A nanobody against a Pseudoxanthomonas DUF4019 protein

A tryptophan at the end of an arginine-bearing loop was the most distinctive residue of this site on the DUF4019 domain-containing protein from Pseudoxanthomonas. The site also took in several strands and a partly helical patch. All structures and binding effects described here were computed, and experiments would be needed to confirm them.

Target sequence, possibly one domain of the protein: MAEVAAQAAARIGLEDVDVPRLGMAAMRFINAIEQGQHEILWSAASATMRDGMPKDSFLGQLEQRHRELGRGTARRWVAVRVDQPAQRTRWQIGTYAVLEFSVKFGSIGLPHREVVTLRREEEGVWRLAGYAVKVA

Starting nanobody (VHH): QVQLVETGGGLVQPGGSLKLSCAASGSPFSDYGMGWYRQAPGKQRELVATMNTYGKINSEDSVKGRFTISRDNAKNTVYLQMNSLKPEDTAVYYCNAEEENGSRENYWGQGTQVTVSS

Predicted starting complex, target first:
């Protein structure tokens, strides 16, 4: 059933958010991840992220990613969407931005899909709410 | 891609019990938070119960104490045990898989009908 499409990522248009600022926030989190600043990332993460997973699991996942992938090259921001769920889910209610990057790791040439999810907190600050890297 | 297939719906009398199953395939099951949602005619789909990849459970107040979500990672299956069923539990029940640490991409099954009537 096409009900996922009917959940219509919130129709909040990109004009309602400062798109360059989203990119800058996502890159700050990516840079911190690649520099191994995982404790600082935890303290800067959204309440949704901290409420949903144990700190030790967060740190361990980022350390594993750091060991397996290292630093990315040829990173390109390829997509952004703003999501404001129309109904309650396991995620806290709020405004989320999902940014996708194409990136290469190591000398093997296949790109990866790197995804940063941010949640808008009070005062308009975007905090880390999700991060994943997948083979594209 | 994740494919979800729900089973176990049916007709049951008030006070009865039913166990729903949702089998997942297509991607590592361990990457997804799993959940059950329901939609009654003329109403919006609502969360019933979810379980994230760390085992944290979230349930709607109206089903707490009556419905229990569980998962079996070896079988790539999530369950919803529904006890003390009431007519207001009548709905199509949907299984949902949501990527925990990334894009918030999620997948839905086609649903299974649960009807509670005297």
């Amino acid at each position: 059933m096409a009900e996922v499409a009917a959940q219509a990522a919130a129709r909040i248009g990109l004009e309602d958010v400062d798109v360059p600022r989203l990119g800058m926030a996502a890159m700050r989190f990516i840079n911190a991840i690649e520099q191994g600043q995982h404790e600082i990332l935890w303290s800067a993460a959204s309440a949704t992220m901290r409420d949903g997973m144990p700190k030790d699991s967060f740190l361990g996942q980022l350390e594993q990613r750091h060991r397996e992938l290292g630093r990315g090259t040829a990173r390109r921001w390829v997509a952004v969407r703003v999501d404001q769920p129309a109904q309650r889910t396991r995620w806290q209610i709020g405004t989320y931005a999902v940014l996708e990057f194409s990136v290469k790791f190591g000398s093997i040439g296949l790109p990866h899909r790197e995804v940063v999810t941010l949640r808008r907190e009070e005062e308009g600050v975007w905090r880390l709410a999700g991060y994943a890297v997948k083979v594209a | 891609q994740v494919q979800l297939v729900e089973t176990g719906g049916g007709l049951v009398q008030p006070g009865g019990s039913l166990k729903l199953s949702c089998a997942a395939s297509g991607s590592p099951f361990s990457d997804y938070g799993m959940g059950w949602y329901r939609q009654a005619p003329g109403k919006q789909r609502e969360l019933v119960a979810t379980m994230n990849t760390y085992g944290k459970i979230n349930s709607e107040d109206s089903v707490k104490g009556r419905f229990t979500i569980s998962r079996d990672n070896a079988k790539n299956t999530v369950y919803l045990q529904m006890n003390s069923l009431k007519p207001e539990d009548t709905a199509v029940y949907y299984c949902n898989a949501e990527e925990e640490n990334g894009s918030r991409e999620n997948y839905w099954g086609q649903g299974t009908q649960v009807t509670v009537s005297s």

Residues were numbered sequentially along each chain, without an antibody scheme. In the starting model, binder E98 and R104 in CDR3 lay against that tryptophan, target W91, while binder E98 and E100 formed salt bridges with target R90. Binder Y54 in CDR2 covered target M53, P54 and S57 and hydrogen-bonded to Q61. The binder's framework met the loop at target Q87 and T89. Each design was made from the best one so far, called the parent, and compared with it. All mutations were in the binder.

Design 1. N101V+S103N, both in CDR3, ranked worse than the parent. Binder N101 had made backbone-to-backbone hydrogen bonds with target Y131 and A132, and S103 had a backbone hydrogen bond to target R81 and rested against V115. The mutant could not be placed reliably, so its contacts were unknown. A branched valine or a bulkier asparagine may have disturbed the fit of CDR3 along the strands, but their effects could not be separated. The parent was kept.

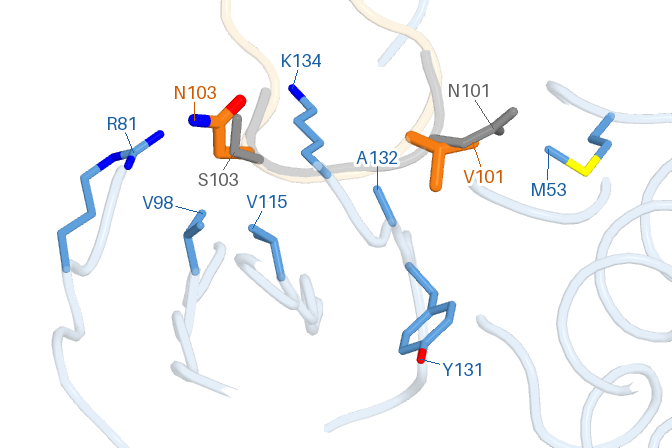
N101V+S103N near target R81, V115, Y131 and A132, with old side chains in gray, new ones in orange and target residues in blue. Dashes in these pictures mark polar contacts in a single prediction; the text counts only contacts that most of the models share.

Design 2. With R104Y in CDR3, the modelled interaction got weaker. The arginine had stretched across target W91, Y96 and T117, whereas the tyrosine mutant had no dependable position on the target. Aromatic neighbors can suit a tyrosine, but its broad, rigid ring may have fitted this space less well than a flexible chain. The mutation was dropped.

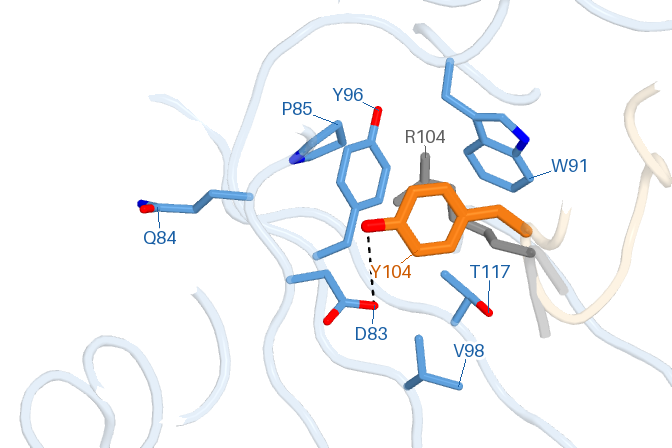
R104Y among target D83, P85, W91, Y96 and T117.

Design 3. The CDR3 pair N101D+R104P was computed to be favorable. The binder shifted, and D101 lay against target K134 in place of the earlier backbone bonds to Y131 and A132. Binder P104 nestled against target D83, W91 and Y96. Elsewhere, binder S103 gained a hydrogen bond and E105 a salt bridge to target R81, and framework W108 reached target Q87. Binder T50, N52 and Y54 lost their respective contacts with target R90, G52 and M53. Proline may have stiffened the loop while offering a compact ring to the aromatics, and the more negative charge may have suited nearby basic residues. Neither mutation was isolated, and both were carried into the new parent.

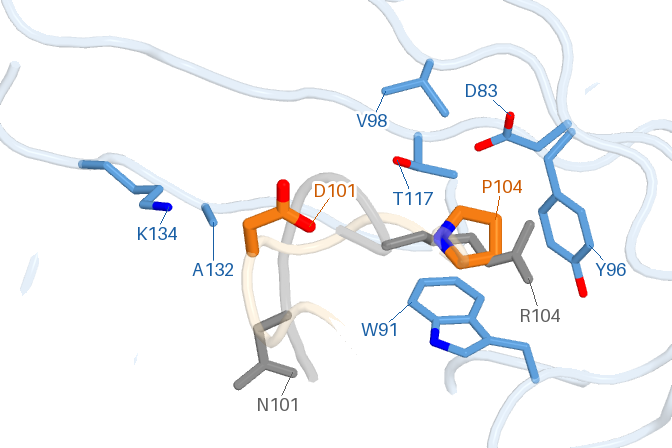
N101D+R104P with target D83, W91, Y96, A132 and K134.

Design 4. G102D in CDR3 made the modelled interaction much weaker. The glycine had formed a backbone hydrogen bond to target T117, and no trustworthy arrangement emerged with aspartate. Possibly the loop, as it lay in this parent, could not accommodate a side chain so near the target's strands. The parent stayed as it was.

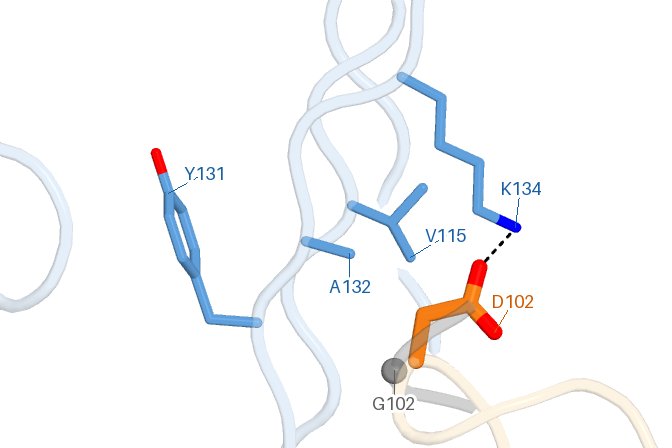
G102D beside target V115, Y131, A132 and K134.

Design 5. E98H+P104I, again in CDR3, ranked far worse. In the parent, binder E98 paired with target R90 and P104 sat against target D83, W91 and Y96. The mutant complex was too uncertain to interpret. Histidine lacks the negative charge needed for that salt bridge, and isoleucine lacks proline's backbone constraint, so either could have contributed. Neither was retained.

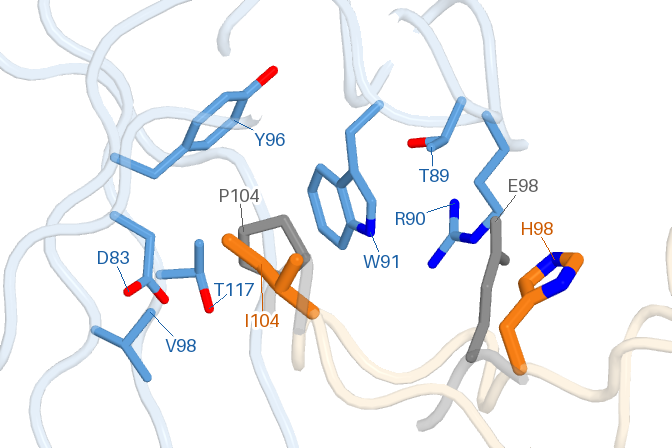
E98H+P104I with target D83, R90, W91 and Y96.

Design 6. Combining CDR2 and CDR3 mutations in N58D+G102K was computed to be unfavorable. Binder N58 had made no consistent contact, while G102 had its backbone bond to target T117. The mutant found no well-defined binding position. Replacing a glycine in the interface seemed the likelier disturbance, although this pair alone could not establish that. The parent was unchanged.

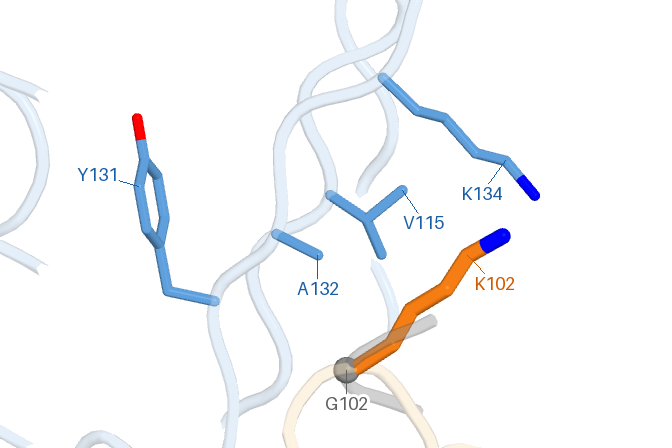
G102K near target V115, Y131, A132 and K134.

Design 7. The single CDR3 mutation P104V ranked far below the parent. Proline's contacts with target D83, W91 and Y96 gave way to a complex that could not be modelled with confidence. Valine is also small and nonpolar, so hydrophobicity alone appeared insufficient here. The ring's shape, or the bend it imposed on the backbone, probably mattered, and proline stayed.

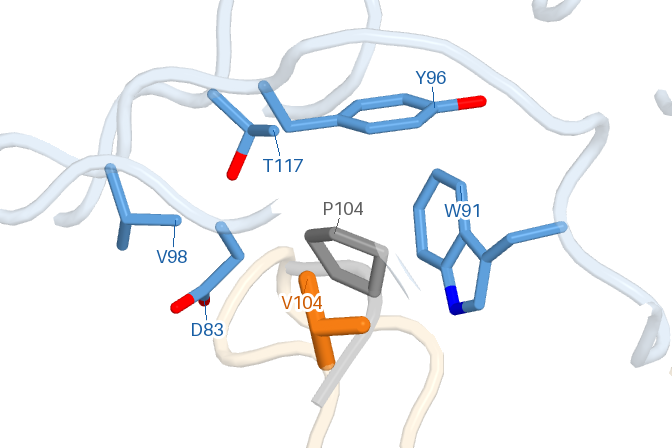
P104V beside target D83, W91, Y96 and V98.

Design 8. E98Q+S103K in CDR3 left the modelled interaction about as strong as before. Binder Q98 gave up the salt bridge to target R90, but hydrogen-bonded to T89 and touched both T89 and W91. Binder K103 kept serine's contact with target V98, reached V115 and formed a salt bridge with the target's E100. However, it replaced a hydrogen bond to target R81 with a close approach of positive charges. As the binder shifted, its Y37 and N52 bonded to the backbones of target R88 and G52, and its L47 met R88. Gains and losses apparently cancelled, and the parent was kept.

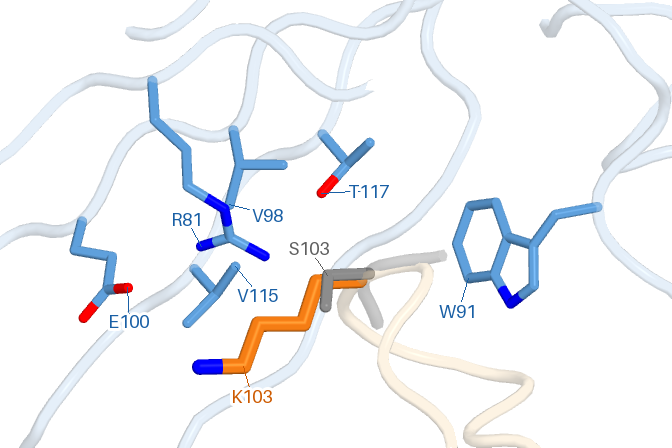
S103K among target R81, V98, E100 and V115.

Design 9. For S103G+P104A+E105F, a consecutive stretch of CDR3, the computed effect was strongly unfavorable. Binder S103 had hydrogen-bonded to target R81 and touched V98, P104 had rested by target W91 and Y96, and E105 had paired with R81. No reliable contacts could be read for the replacements. Glycine and alanine may have loosened the loop, while phenylalanine could not keep the salt bridge. All three were discarded.

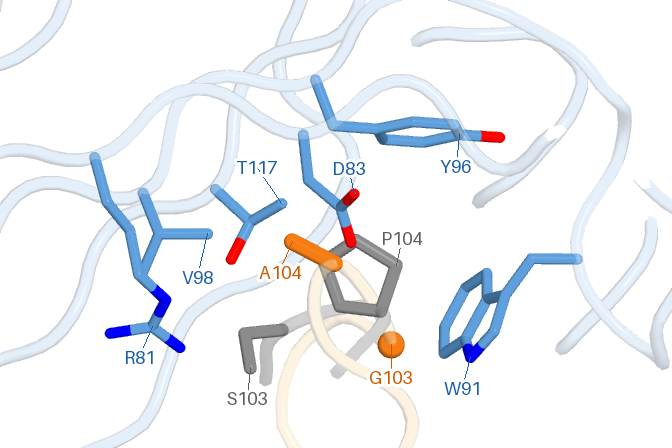
S103G+P104A with target R81, D83, W91, Y96 and V98.

Design 10. With G102K alone, the modelled interaction got much weaker. The parent's glycine had bonded through its backbone to target T117, but the lysine mutant had no credible placement. Together with G102D, this suggested that CDR3 in this parent tolerated a charged side chain poorly at that position, whatever its sign. The parent stood.

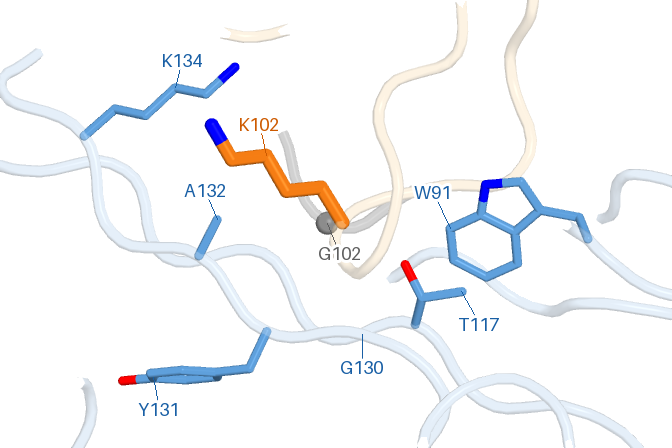
G102K near target W91, T117, Y131, A132 and K134.

Design 11. E98W+G102K+E105R, all in CDR3, ranked far better. Binder W98 exchanged the salt bridge to target R90 for broad contact with T89, R90 and W91, plausibly because an indole ring can lie against both arginine and aromatic side chains. Binder K102 kept the backbone bond to target T117 and laid its chain along V115 and A132. Binder R105 lost the salt bridge to target R81 and put a like charge near it, which did not explain the gain. The binder shifted, adding hydrogen bonds from its Y37 and N52 to the backbones of target R88 and G52, and contact between its Y54 and target M53. Since G102K alone had been strongly unfavorable, the accompanying mutations may have repositioned the loop to make room for lysine. No single mutation could be credited, and the triple mutant became the parent.

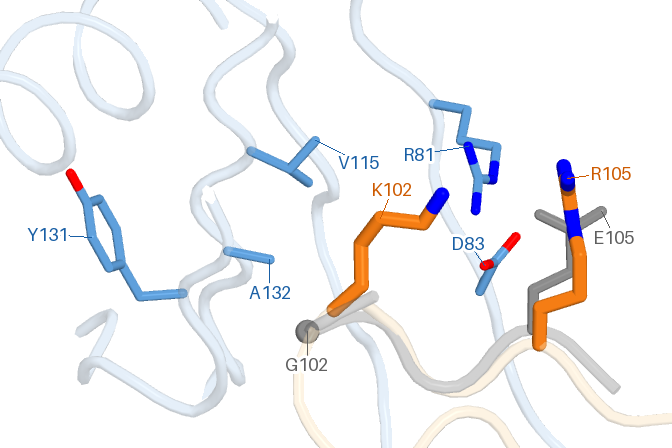
G102K+E105R with target R81, D83, V115 and A132.

Design 12. E99F in CDR3 was computed to be highly unfavorable. The glutamate had made a backbone hydrogen bond to target W91, and the mutant's position was unresolved. Phenylalanine could in principle keep a backbone bond, so that contact did not explain the loss. The mutation was not kept.

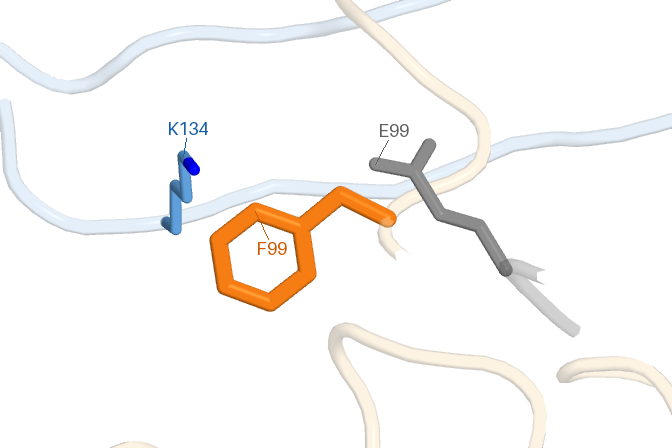
E99F beside target K134.

Design 13. The modelled interaction became far weaker with P104N+R105F in CDR3. Binder P104 had fitted against target D83, P85, W91 and Y96, while R105 had stood near the like charge of target R81. The new contacts could not be determined. Any relief of repulsion was apparently outweighed, perhaps by the loss of proline as in design 7, although phenylalanine may have contributed. The parent was retained.

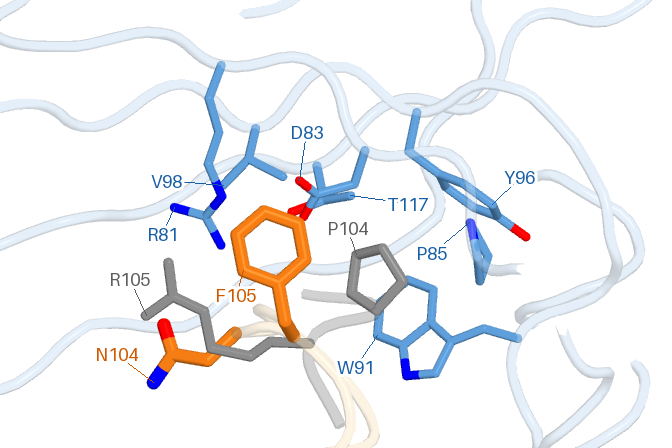
P104N+R105F laid onto the parent's pose, with target R81, D83, P85, W91 and Y96.

Design 14. N58D alone, in CDR2, made the modelled interaction stronger. The asparagine had no lasting contact with the target, whereas the aspartate formed a salt bridge with target R88. The two side chains are nearly the same size, so the added charge was the likely cause. The same mutation had appeared in design 6, but on an earlier parent and alongside G102K, which that parent tolerated poorly. This design became the parent.

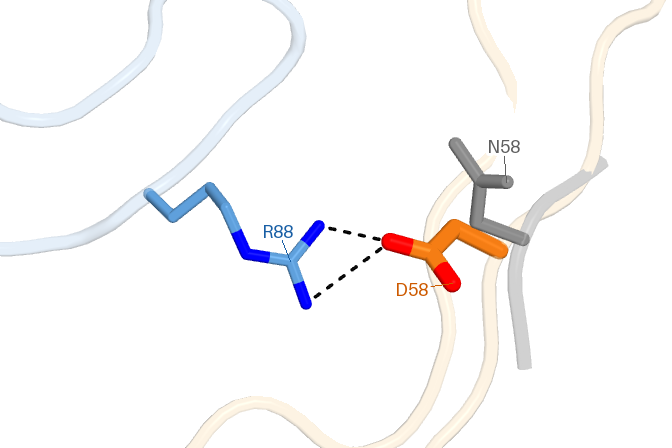
N58D beside target R88.

Design 15. Y54T+E100Q, in CDR2 and CDR3, ranked much worse. Binder Y54 had covered target M53, P54 and S57 and hydrogen-bonded to Q61, but the shorter threonine made no persistent contact. Binder E100 had held target R90 through a salt bridge and a backbone hydrogen bond, while Q100 made only a backbone bond to target T89. The nanobody adopted a different pose, possibly because separate anchors were lost together. Their shares of the effect were unknown, and both mutations were dropped.

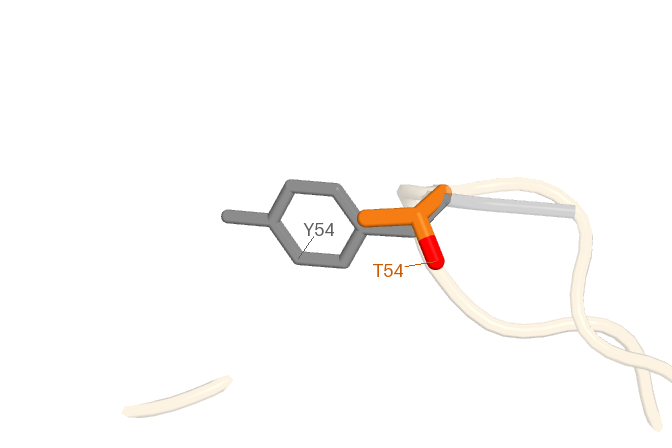
Y54T with the old binder laid onto the new pose, where no target residue was close enough to draw.

Design 16. F29I+W98Q+D101N was computed to be very unfavorable. Binder position 29 in CDR1 made no regular target contact with either side chain. In CDR3, binder Q98 still touched target T89 and W91 and added a hydrogen bond to T89, but lost tryptophan's contact with R90. Binder N101 kept the backbone pairing with target Y131, and also touched M53 and hydrogen-bonded to Q61. These additions did not account for the outcome. Lost aromatic surface, lost negative charge or altered support for CDR1 could each have played a part. The parent was kept.

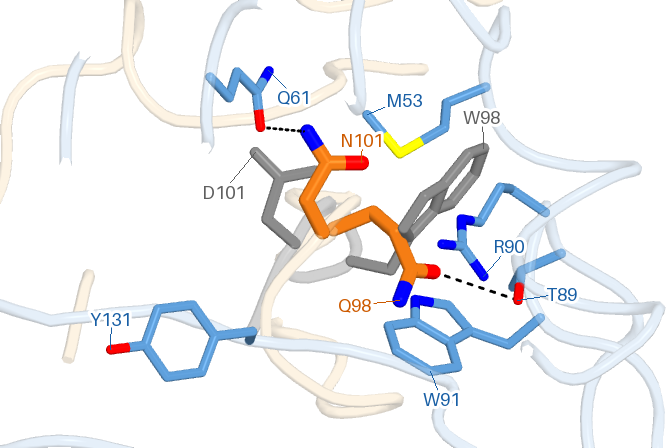
W98Q+D101N with target M53, Q61, T89, R90, W91 and Y131.

The best design overall was design 14, carrying N58D+E98W+N101D+G102K+R104P+E105R. It ranked far better than the starting nanobody, and its interface was predicted with confidence.

Final sequence: QVQLVETGGGLVQPGGSLKLSCAASGSPFSDYGMGWYRQAPGKQRELVATMNTYGKIDSEDSVKGRFTISRDNAKNTVYLQMNSLKPEDTAVYYCNAWEEDKSPRNYWGQGTQVTVSS

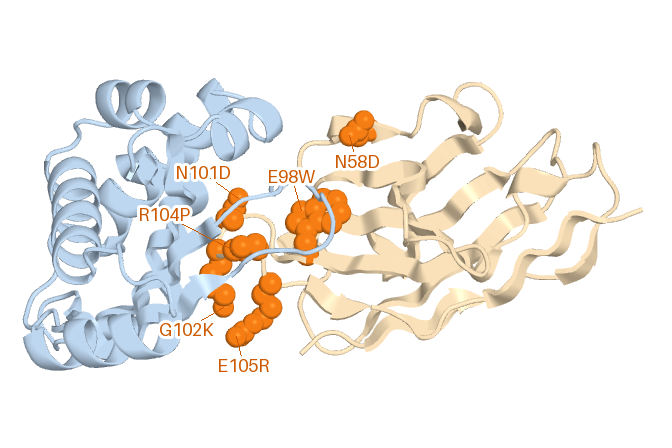
The whole final complex, with the target in pale blue, the binder in pale orange and side chains that differ from the start as orange spheres.

The predictions favored a binder that flanked target W91 with rings and met the loop's arginines with acids. Binder P104 had direct support from a single mutation, as did D58 opposite target R88. Support for the large aromatic W98, for binder E100 opposite target R90, and for Y54 on the partly helical patch came from contacts and combined mutations. Binder E99, D101 and K102 made backbone hydrogen bonds to target W91, Y131 and T117, respectively, and the small, polar S103 bonded to target R81. Framework Y37, R45, L47 and W108 cradled target Q87 and R88.

The predictions disfavored replacing binder P104, even with a similarly sized nonpolar residue, putting phenylalanine at 99, or removing the tyrosine at 54 together with the acid at 100. Position 102 depended on its surroundings: glycine was favored over aspartate or lysine as single mutations, and lysine was part of a favorable change only in the company of W98 and R105.